Interviewer: The target is the sulfur carrier protein ThiS from Actinomycetes: MSDTMPDTMPTTVRVNGEERPVTASTTVGDIVHEVTGQNPESGELGLAVALDAAIVPRSRWATTGVHDGAEIEIITAMQGG

The starting design is a minibinder of 77 residues: SSPEVKRVIKMVEDLVYQVRNGGPSKDEARRLVNQIYTEGINVLNALQADPKADEKDIELMMEAIKIALEVKKRLAQ

Here is the predicted structure of the unmutated complex.
């Protein structure tokens, strides 16, 4: 395995239909924080995240990486239901 | 499974059935998807906060939300 310096070529994902550049070290938790302002570890409720149409449990947001071309959906529960 | 889990599953089954049989309208489908999101996410979060929750129920709610997402994506086309 020859893992030299990471390639700096653009990596992009789609978040709720909009393309967003990311890095090789970007996690689902990072994206949630950038998009919503929520701390991924604070446990603020009312969100779900799908990565390539698979729901990522909140306990794994900080350790789940993304790849070039990943589709991410941040899904918000409506309050008061 | 708990009654709340069963209710969400029933909503998903009804949505899928309607989609496969030529309905519902896009506006009604959007409403049903949003209802599944709201109820499914609330149930999922409650299950994840409960140390006695059945992991199978958690998986069912995640699957329910996934299906609603798939329908939503088809409506956007």
């Amino acid at each position: 395995m020859s893992d030299t310096m990471p390639d700096t070529m653009p990596t992009t994902v789609r978040v709720n239909g909009e393309e967003r550049p990311v890095t090789a070290s970007t996690t689902v938790g990072d994206i949630v924080h950038e998009v919503t302002g929520q701390n991924p570890e604070s446990g603020e409720l009312g969100l779900a995240v799908a990565l390539d149409a698979a729901i990522v449990p909140r306990s794994r947001w900080a350790t789940t990486g993304v790849h070039d071309g990943a589709e991410i959906e941040i899904i918000t529960a409506m309050q008061g239901g | 499974s708990s009654p709340e889990v069963k209710r969400v599953i029933k909503m998903v089954e009804d949505l899928v059935y309607q989609v496969r049989n030529g309905g519902p309208s896009k506006d009604e489908a959007r409403r049903l998807v949003n209802q599944i999101y709201t109820e499914g996410i609330n149930v999922l979060n409650a299950l994840q906060a409960d140390p006695k929750a059945d992991e199978k129920d958690i998986e069912l709610m995640m699957e329910a939300i996934k299906i609603a997402l798939e329908v939503k994506k088809r409506l956007a086309q």

How does it sit on the target?

Designer: It uses its second and third helices. From helix 2, Tyr37 rests on target Ile75, Thr38 hydrogen-bonds to the backbone of target Met78, and Ile41 nestles among target Gly46, Leu47, Ala48, Ile75 and Ala77. From helix 3, Met62 and Ile65 cover target Ile55, Lys66 lies against target Ala53, Leu69 meets target Glu73, and Lys73 forms a salt bridge with target Glu71.

All structures and outcomes here are computed rather than measured, with each effect drawn from a comparison of predicted interfaces. Each variant is made from and judged against the reference, the best design so far.

Interviewer: What does Tyr37→Val/Lys73→Asn do?

Designer: It is predicted to weaken binding. The variant has no reliable pose, so any reason is an inference. Valine has less reach toward target Ile75 than tyrosine, and neutral asparagine cannot keep the salt bridge to target Glu71.

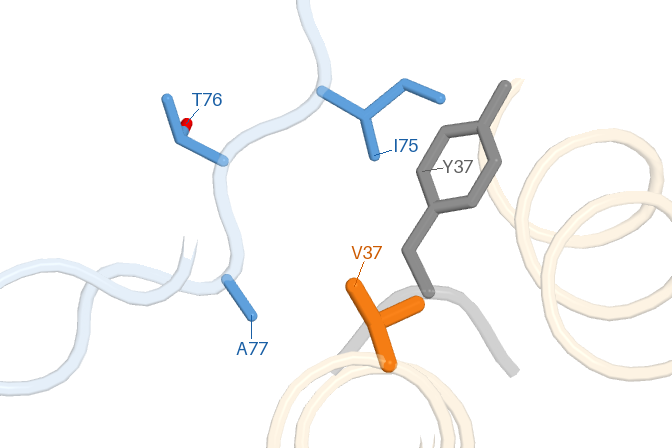
Tyr37→Val beside target Ile75, Thr76 and Ala77, with the old side chain gray, the new one orange and target residues blue. Only one of the repeated predictions is pictured each time, with dashes for its possible hydrogen bonds; the description keeps to bonds found in a majority of the models.

Interviewer: And Tyr37→Lys/Leu69→Val?

Designer: The calculation disfavors it too, and cannot place the binder with confidence. Replacing the ring on target Ile75 with a charged chain may cost hydrophobic contact, as may shortening the leucine beside target Glu73.

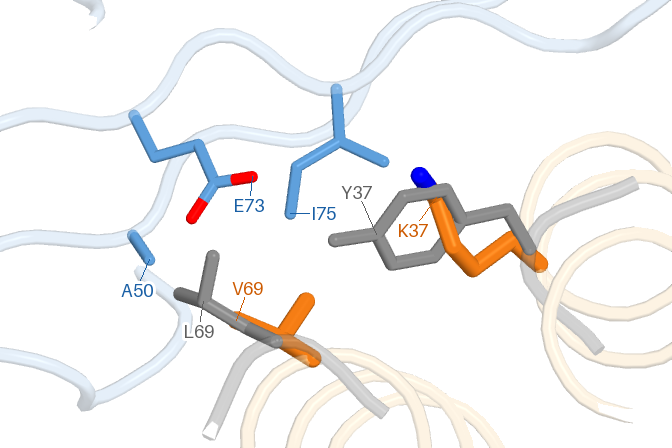
Tyr37→Lys/Leu69→Val with target Ala50, Glu73 and Ile75.

Interviewer: What about Ile65→Leu/Lys66→Arg?

Designer: Predicted binding is essentially unchanged, so the reference stays. Leucine covers target Ile55 as isoleucine does, while arginine keeps the positive charge and only brushes target Ala53 and Ile55. Both swaps are chemically conservative.

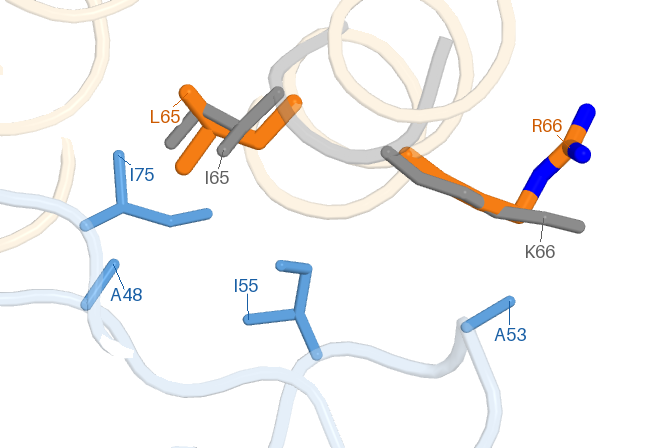
Ile65→Leu/Lys66→Arg with target Ala48, Ala53, Ile55 and Ile75.

Interviewer: How does Ile41→Val/Lys66→Arg fare?

Designer: It is predicted to strengthen binding, and both swaps enter the reference. Val41 keeps target Gly46, Leu47 and Ala48 but gives up Ile75 and Ala77, and Arg66 again makes only light contact. A smaller side chain at 41 may let the helix settle more comfortably, though neither swap appears alone.

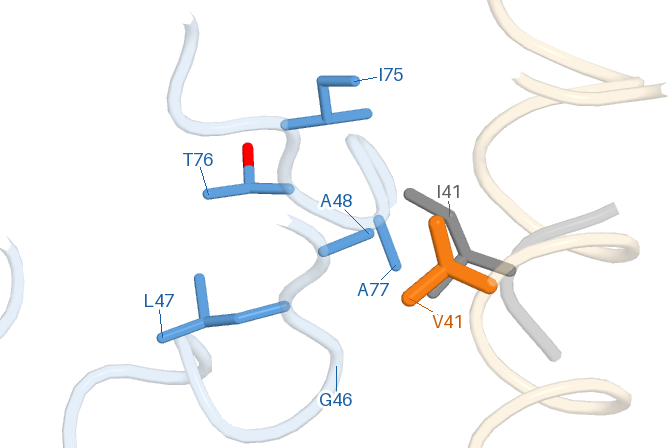
Ile41→Val among target Gly46, Leu47, Ala48, Ile75 and Ala77.

Interviewer: What comes of Asn34→Arg/Leu44→Phe?

Designer: The calculation strongly favors it, and it becomes the reference. On helix 2, Leu44 only grazes target Ile55, whereas Phe44 spreads across target Ala48, Ile55 and Pro57. Arg34 just reaches target Met78, where asparagine has no lasting contact, and binder Gln48 gains a hydrogen bond to the backbone of target Arg58. The ring plausibly fills an underused hydrophobic patch, but the gain belongs to the pair.

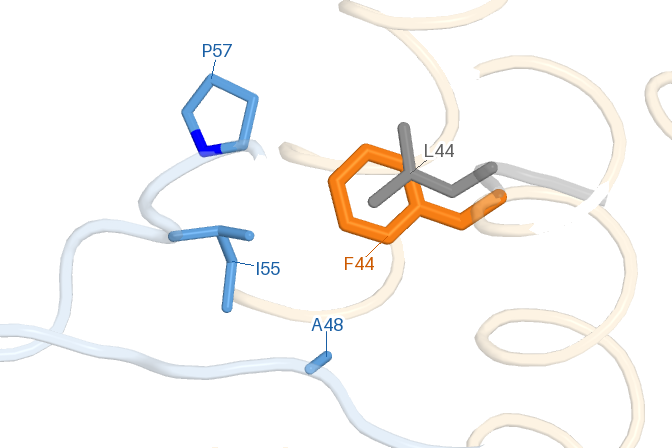
Leu44→Phe with target Ala48, Ile55 and Pro57.

Interviewer: And Phe44→Trp/Arg66→Leu?

Designer: Predicted binding weakens sharply, and no dependable pose emerges. Tryptophan may be too bulky for the patch that phenylalanine occupies, while leucine removes a charged group near target Ala53. Either could contribute.

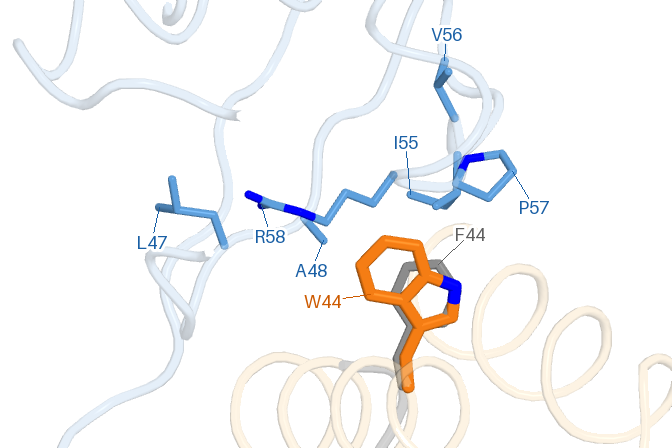
Phe44→Trp, overlaid on the reference pose, with target Ala48, Ile55 and Pro57.

Interviewer: What happens with Ile65→Thr/Leu69→Gln?

Designer: It is heavily disfavored by the calculation, and its placement is uncertain. In the reference, Ile65 sits against target Ala48 and Ile55, and Leu69 against target Glu73. Making both polar probably erodes the hydrophobic face of helix 3.

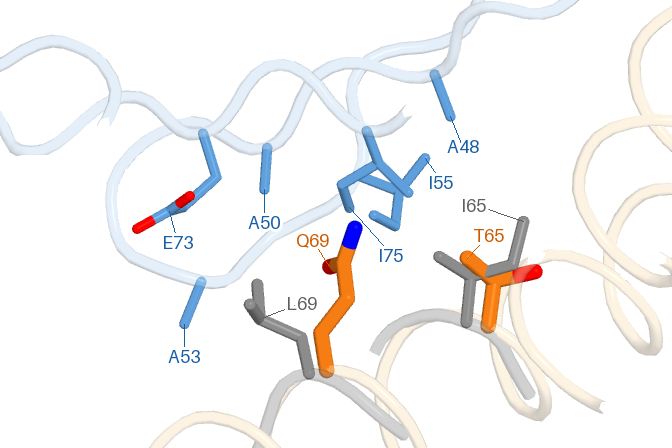
Ile65→Thr/Leu69→Gln, overlaid on the reference pose, with target Ala48, Ile55 and Glu73.

Interviewer: How about Asn45→Met/Arg66→Tyr?

Designer: This pair is predicted to weaken binding greatly. Asn45, on helix 2, hydrogen-bonds to the backbone of target Leu47, a role methionine cannot fill. Tyrosine may also fit poorly near target Ala53, but there is no trustworthy pose to check.

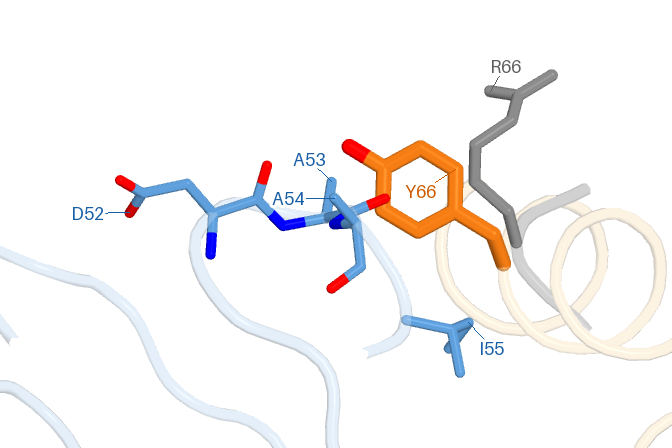
Arg66→Tyr, overlaid on the reference pose, with target Ala53 and Ile55.

Interviewer: And Asn42→Gln/Phe44→Trp?

Designer: The calculation strongly disfavors it and finds no convincing arrangement. Binder Asn42 only skims target Ala77 in the reference. Tryptophan at 44 again accompanies a large loss, which suggests crowding, although each case includes another swap.

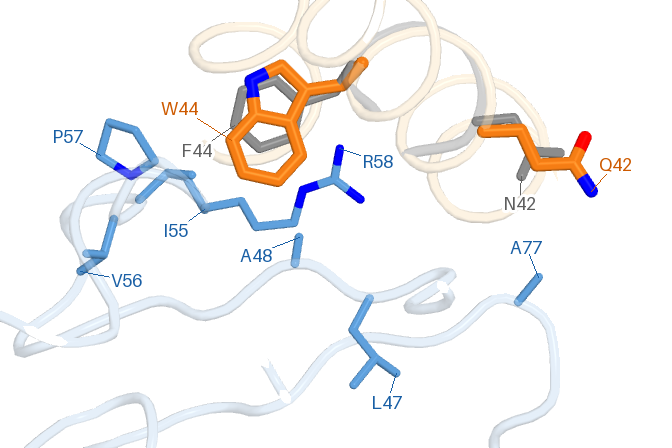
Asn42→Gln/Phe44→Trp with target Ala48, Ile55, Pro57 and Ala77.

Interviewer: What does Asn45→Thr/Met62→Tyr give?

Designer: Much weaker predicted binding, with the pose unresolved. Threonine may be too short to reach the backbone of target Leu47, and a rigid tyrosine may not mold to target Ile55 and Pro57 as flexible methionine does.

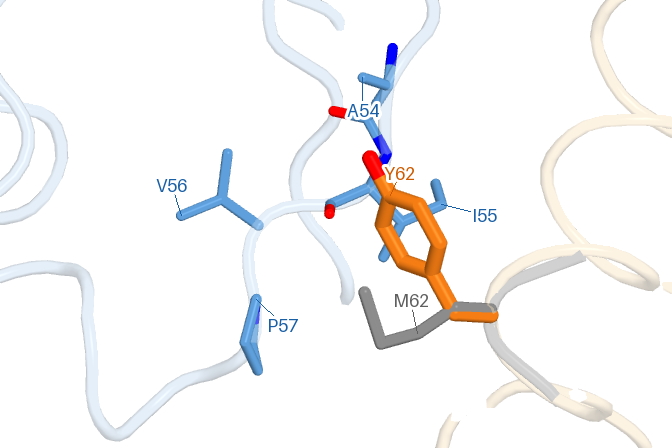
Met62→Tyr, overlaid on the reference pose, with target Ile55 and Pro57.

Interviewer: And Asn42→Met/Arg66→Tyr?

Designer: Binding is predicted to weaken severely. Binder Asn42 and Arg66 touch the target only lightly, and the variant cannot be placed reliably, so the contacts do not explain a loss this large.

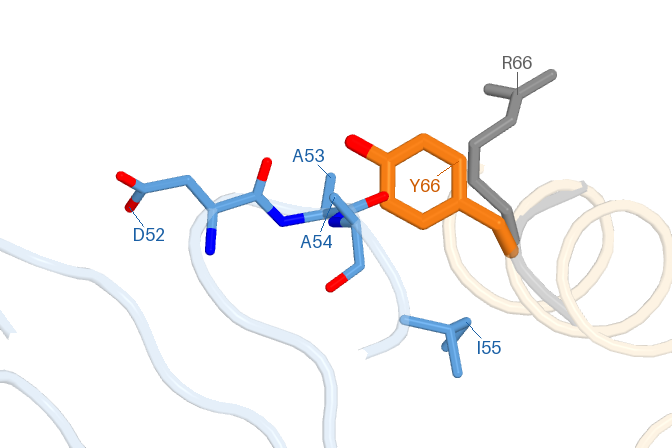
Arg66→Tyr, overlaid on the reference pose, beside target Asp52, Ala53, Ala54 and Ile55.

Interviewer: How does Val41→Leu/Ile65→Thr compare?

Designer: It is strongly disfavored by the calculation, with no firm pose. Val41 fits against target Gly46, Leu47 and Ala77, where the longer leucine may lack room. Threonine at 65 again puts a hydroxyl where the reference meets nonpolar target Ala48 and Ile55.

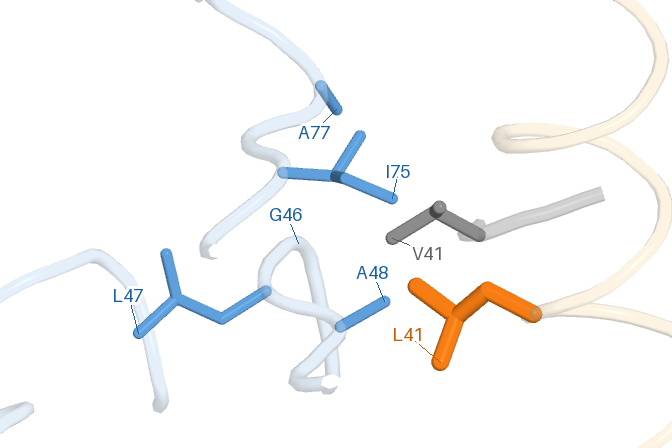
Val41→Leu among target Gly46, Leu47, Ala48 and Ala77.

Interviewer: What about Tyr37→Gly/Lys73→Gly?

Designer: Predicted binding falls steeply. The ring's contact with target Ile75 and the salt bridge to target Glu71 both vanish, and binder Val41 loses target Gly46. Binder Leu69 picks up target Ile75, apparently without compensating. Glycines may also destabilize both helices.

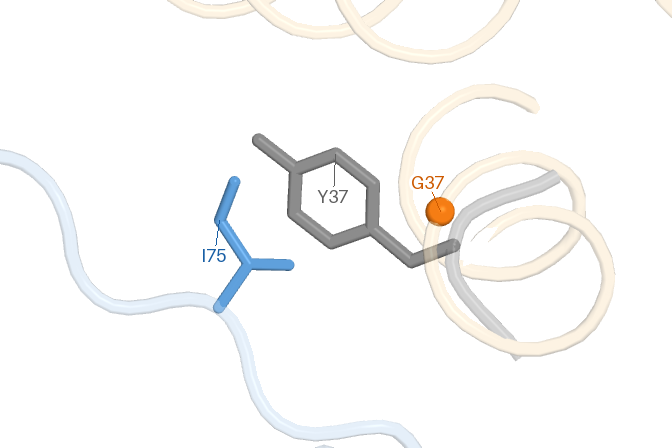
Tyr37→Gly beside target Ile75.

Interviewer: And Ser2→Asn/Tyr37→Phe?

Designer: The calculation rates it about level, so neither swap is kept. Position 2 lies in a binder loop with no stable target contact. Phe37 retains target Ile75 and adds Gly80 and Gly81, suggesting that the ring matters more than tyrosine's hydroxyl.

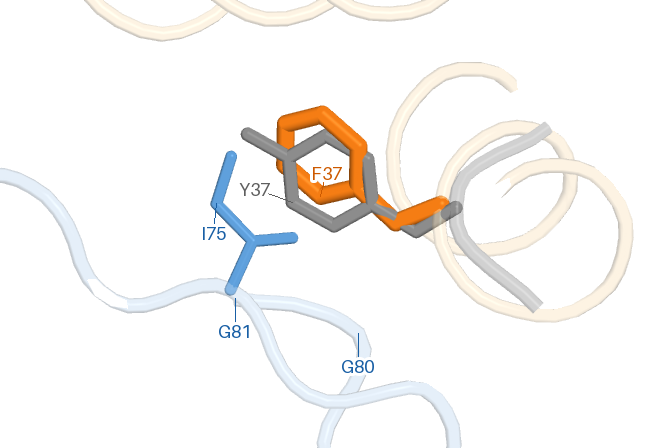
Tyr37→Phe with target Ile75, Gly80 and Gly81.

Interviewer: What follows from Thr38→Asp/Glu70→Leu?

Designer: It is predicted to strengthen binding and becomes the reference. Thr38 by now only grazes target Ala77, whereas Asp38 lies against target Met78 and hydrogen-bonds to its backbone, a natural role for a carboxylate. On helix 3, Leu70 brushes target Ala53, where glutamate has no steady contact. Binder Arg66 and Leu69 also close onto that alanine, with Arg66 bonding to its backbone. Either swap, or both, could supply the gain.

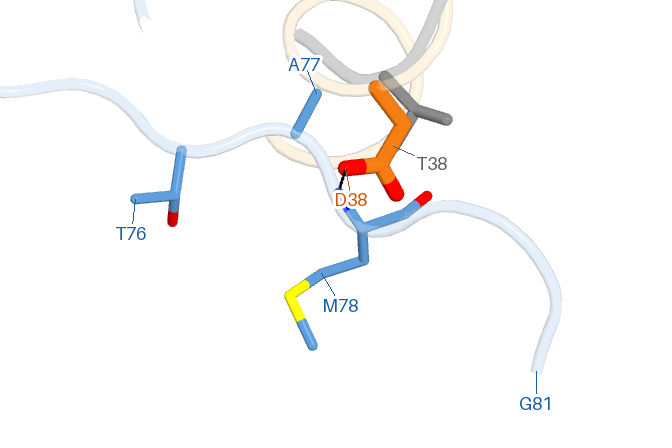
Thr38→Asp with target Thr76, Ala77 and Met78.

Interviewer: And Asp38→Val/Ile65→Phe?

Designer: The calculation disfavors it by a wide margin. Valine cannot keep the hydrogen bond to target Met78. Phe65 reaches target Ile75 as well as Ile55, but binder Val41 loses target Ala48, Phe44 loses target Pro57, and Arg66 loses its backbone bond. The larger ring may wedge its neighbors away.

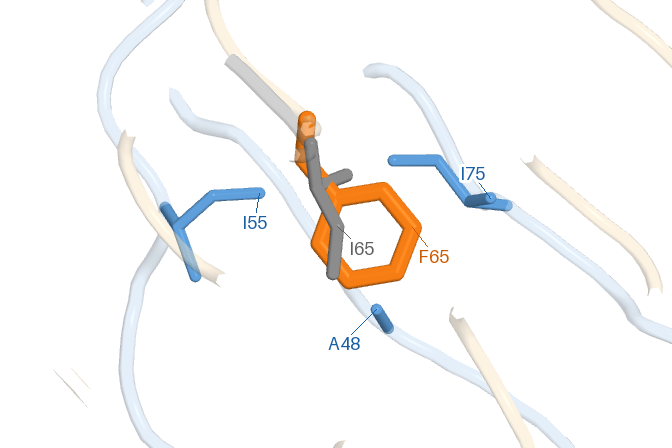
Ile65→Phe with target Ala48, Ile55 and Ile75.

Interviewer: How does Asp38→Met/Leu69→Val do?

Designer: It is predicted to weaken binding. Met38 merely skims target Ala77, and Val69 trades target Glu73 for Ala50. The backbone bonds to target Met78 and Ala53 both disappear, which seems to outweigh gains such as a salt bridge from binder Lys72 to target Glu73.

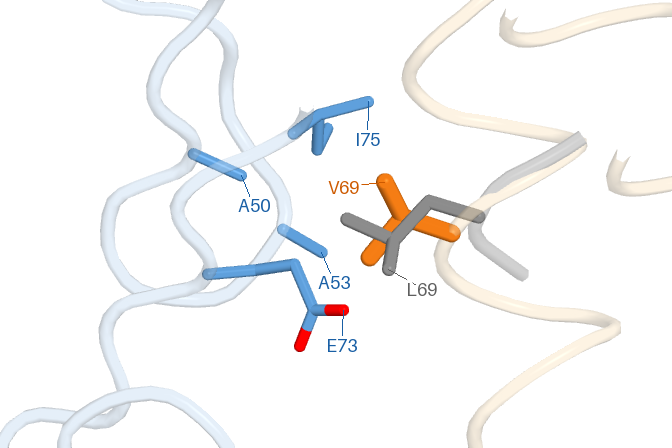
Leu69→Val with target Ala50, Ala53 and Glu73.

Interviewer: What about Asp38→Trp/Lys72→His?

Designer: Predicted binding is far weaker, and the binder sits differently. Asp38's bond to target Met78 and Lys72's light touch on target Glu73 are gone, and neither replacement holds a contact. Tryptophan's bulk may help displace the binder.

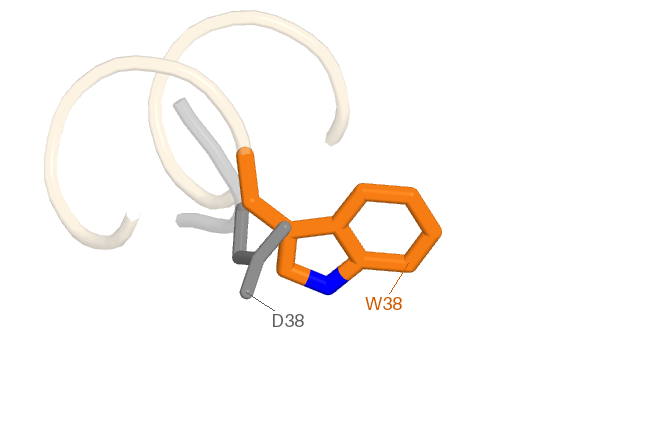
Asp38→Trp, with the reference binder overlaid on the variant's pose and no target residue near enough to draw.

Interviewer: And Arg34→Pro/Gln48→Arg?

Designer: It is strongly disfavored by the calculation, and the pose changes here too. In the reference, Arg34 bonds to the backbone of target Thr76, while Gln48 rests on target Pro57 and bonds to the backbone of target Arg58. Neither new residue keeps those contacts. Proline may distort helix 2, and arginine at 48 may be repelled by target Arg58.

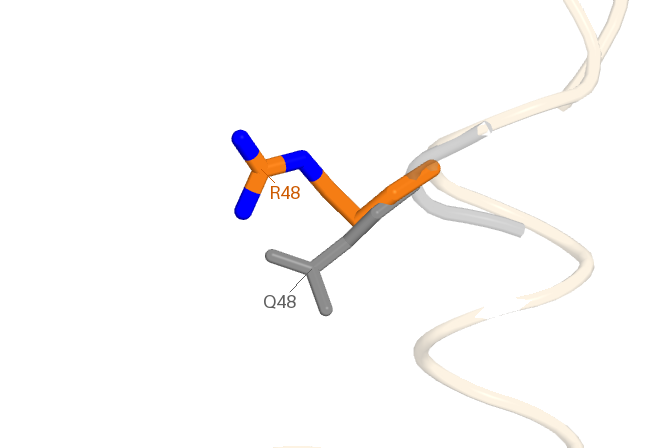
Gln48→Arg, with the reference binder overlaid on the variant's pose and no target residue near enough to draw.

Interviewer: Which design ranks best overall?

Designer: The one carrying Asn34→Arg/Thr38→Asp/Ile41→Val/Leu44→Phe/Lys66→Arg/Glu70→Leu. It is predicted to bind far more strongly than the start, with a confidently modelled interface. Its sequence is: SSPEVKRVIKMVEDLVYQVRNGGPSKDEARRLVRQIYDEGVNVFNALQADPKADEKDIELMMEAIRIALLVKKRLAQ

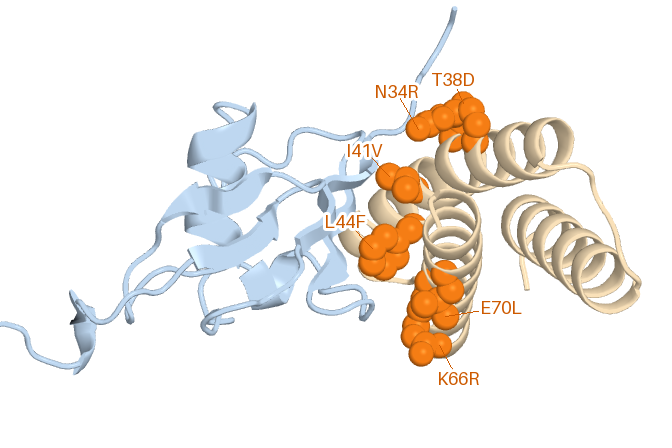
The whole final complex, with the target pale blue, the binder pale orange and side chains that differ from the start as orange spheres.

Interviewer: So what does this target want from a binder?

Designer: The predictions favor a closely sized hydrophobic center. That means a compact valine at binder position 41 against target Gly46 to Ala48, phenylalanine at 44 over target Ala48, Ile55 and Pro57, and an aromatic ring at 37 on target Ile75. From helix 3, Met62 and either isoleucine or leucine at 65 cover target Ile55, while Leu69 spans target Ala53 and Glu73.

Around that center, they favor polar side chains that hydrogen-bond to the target's backbone: binder Arg34 to target Thr76, Asp38 to Met78, Asn45 to Leu47, Gln48 to Arg58, and Arg66 to Ala53. Binder Asn42 adds a hydrogen bond to target Gln79.

They disfavor variants that remove the ring at 37, make 65 polar or aromatic, put tryptophan at 44 or tyrosine at 62 or 66, replace those backbone-binding residues, or bring glycine or proline into the helices. Because the swaps come in pairs, each preference at a single position remains an inference.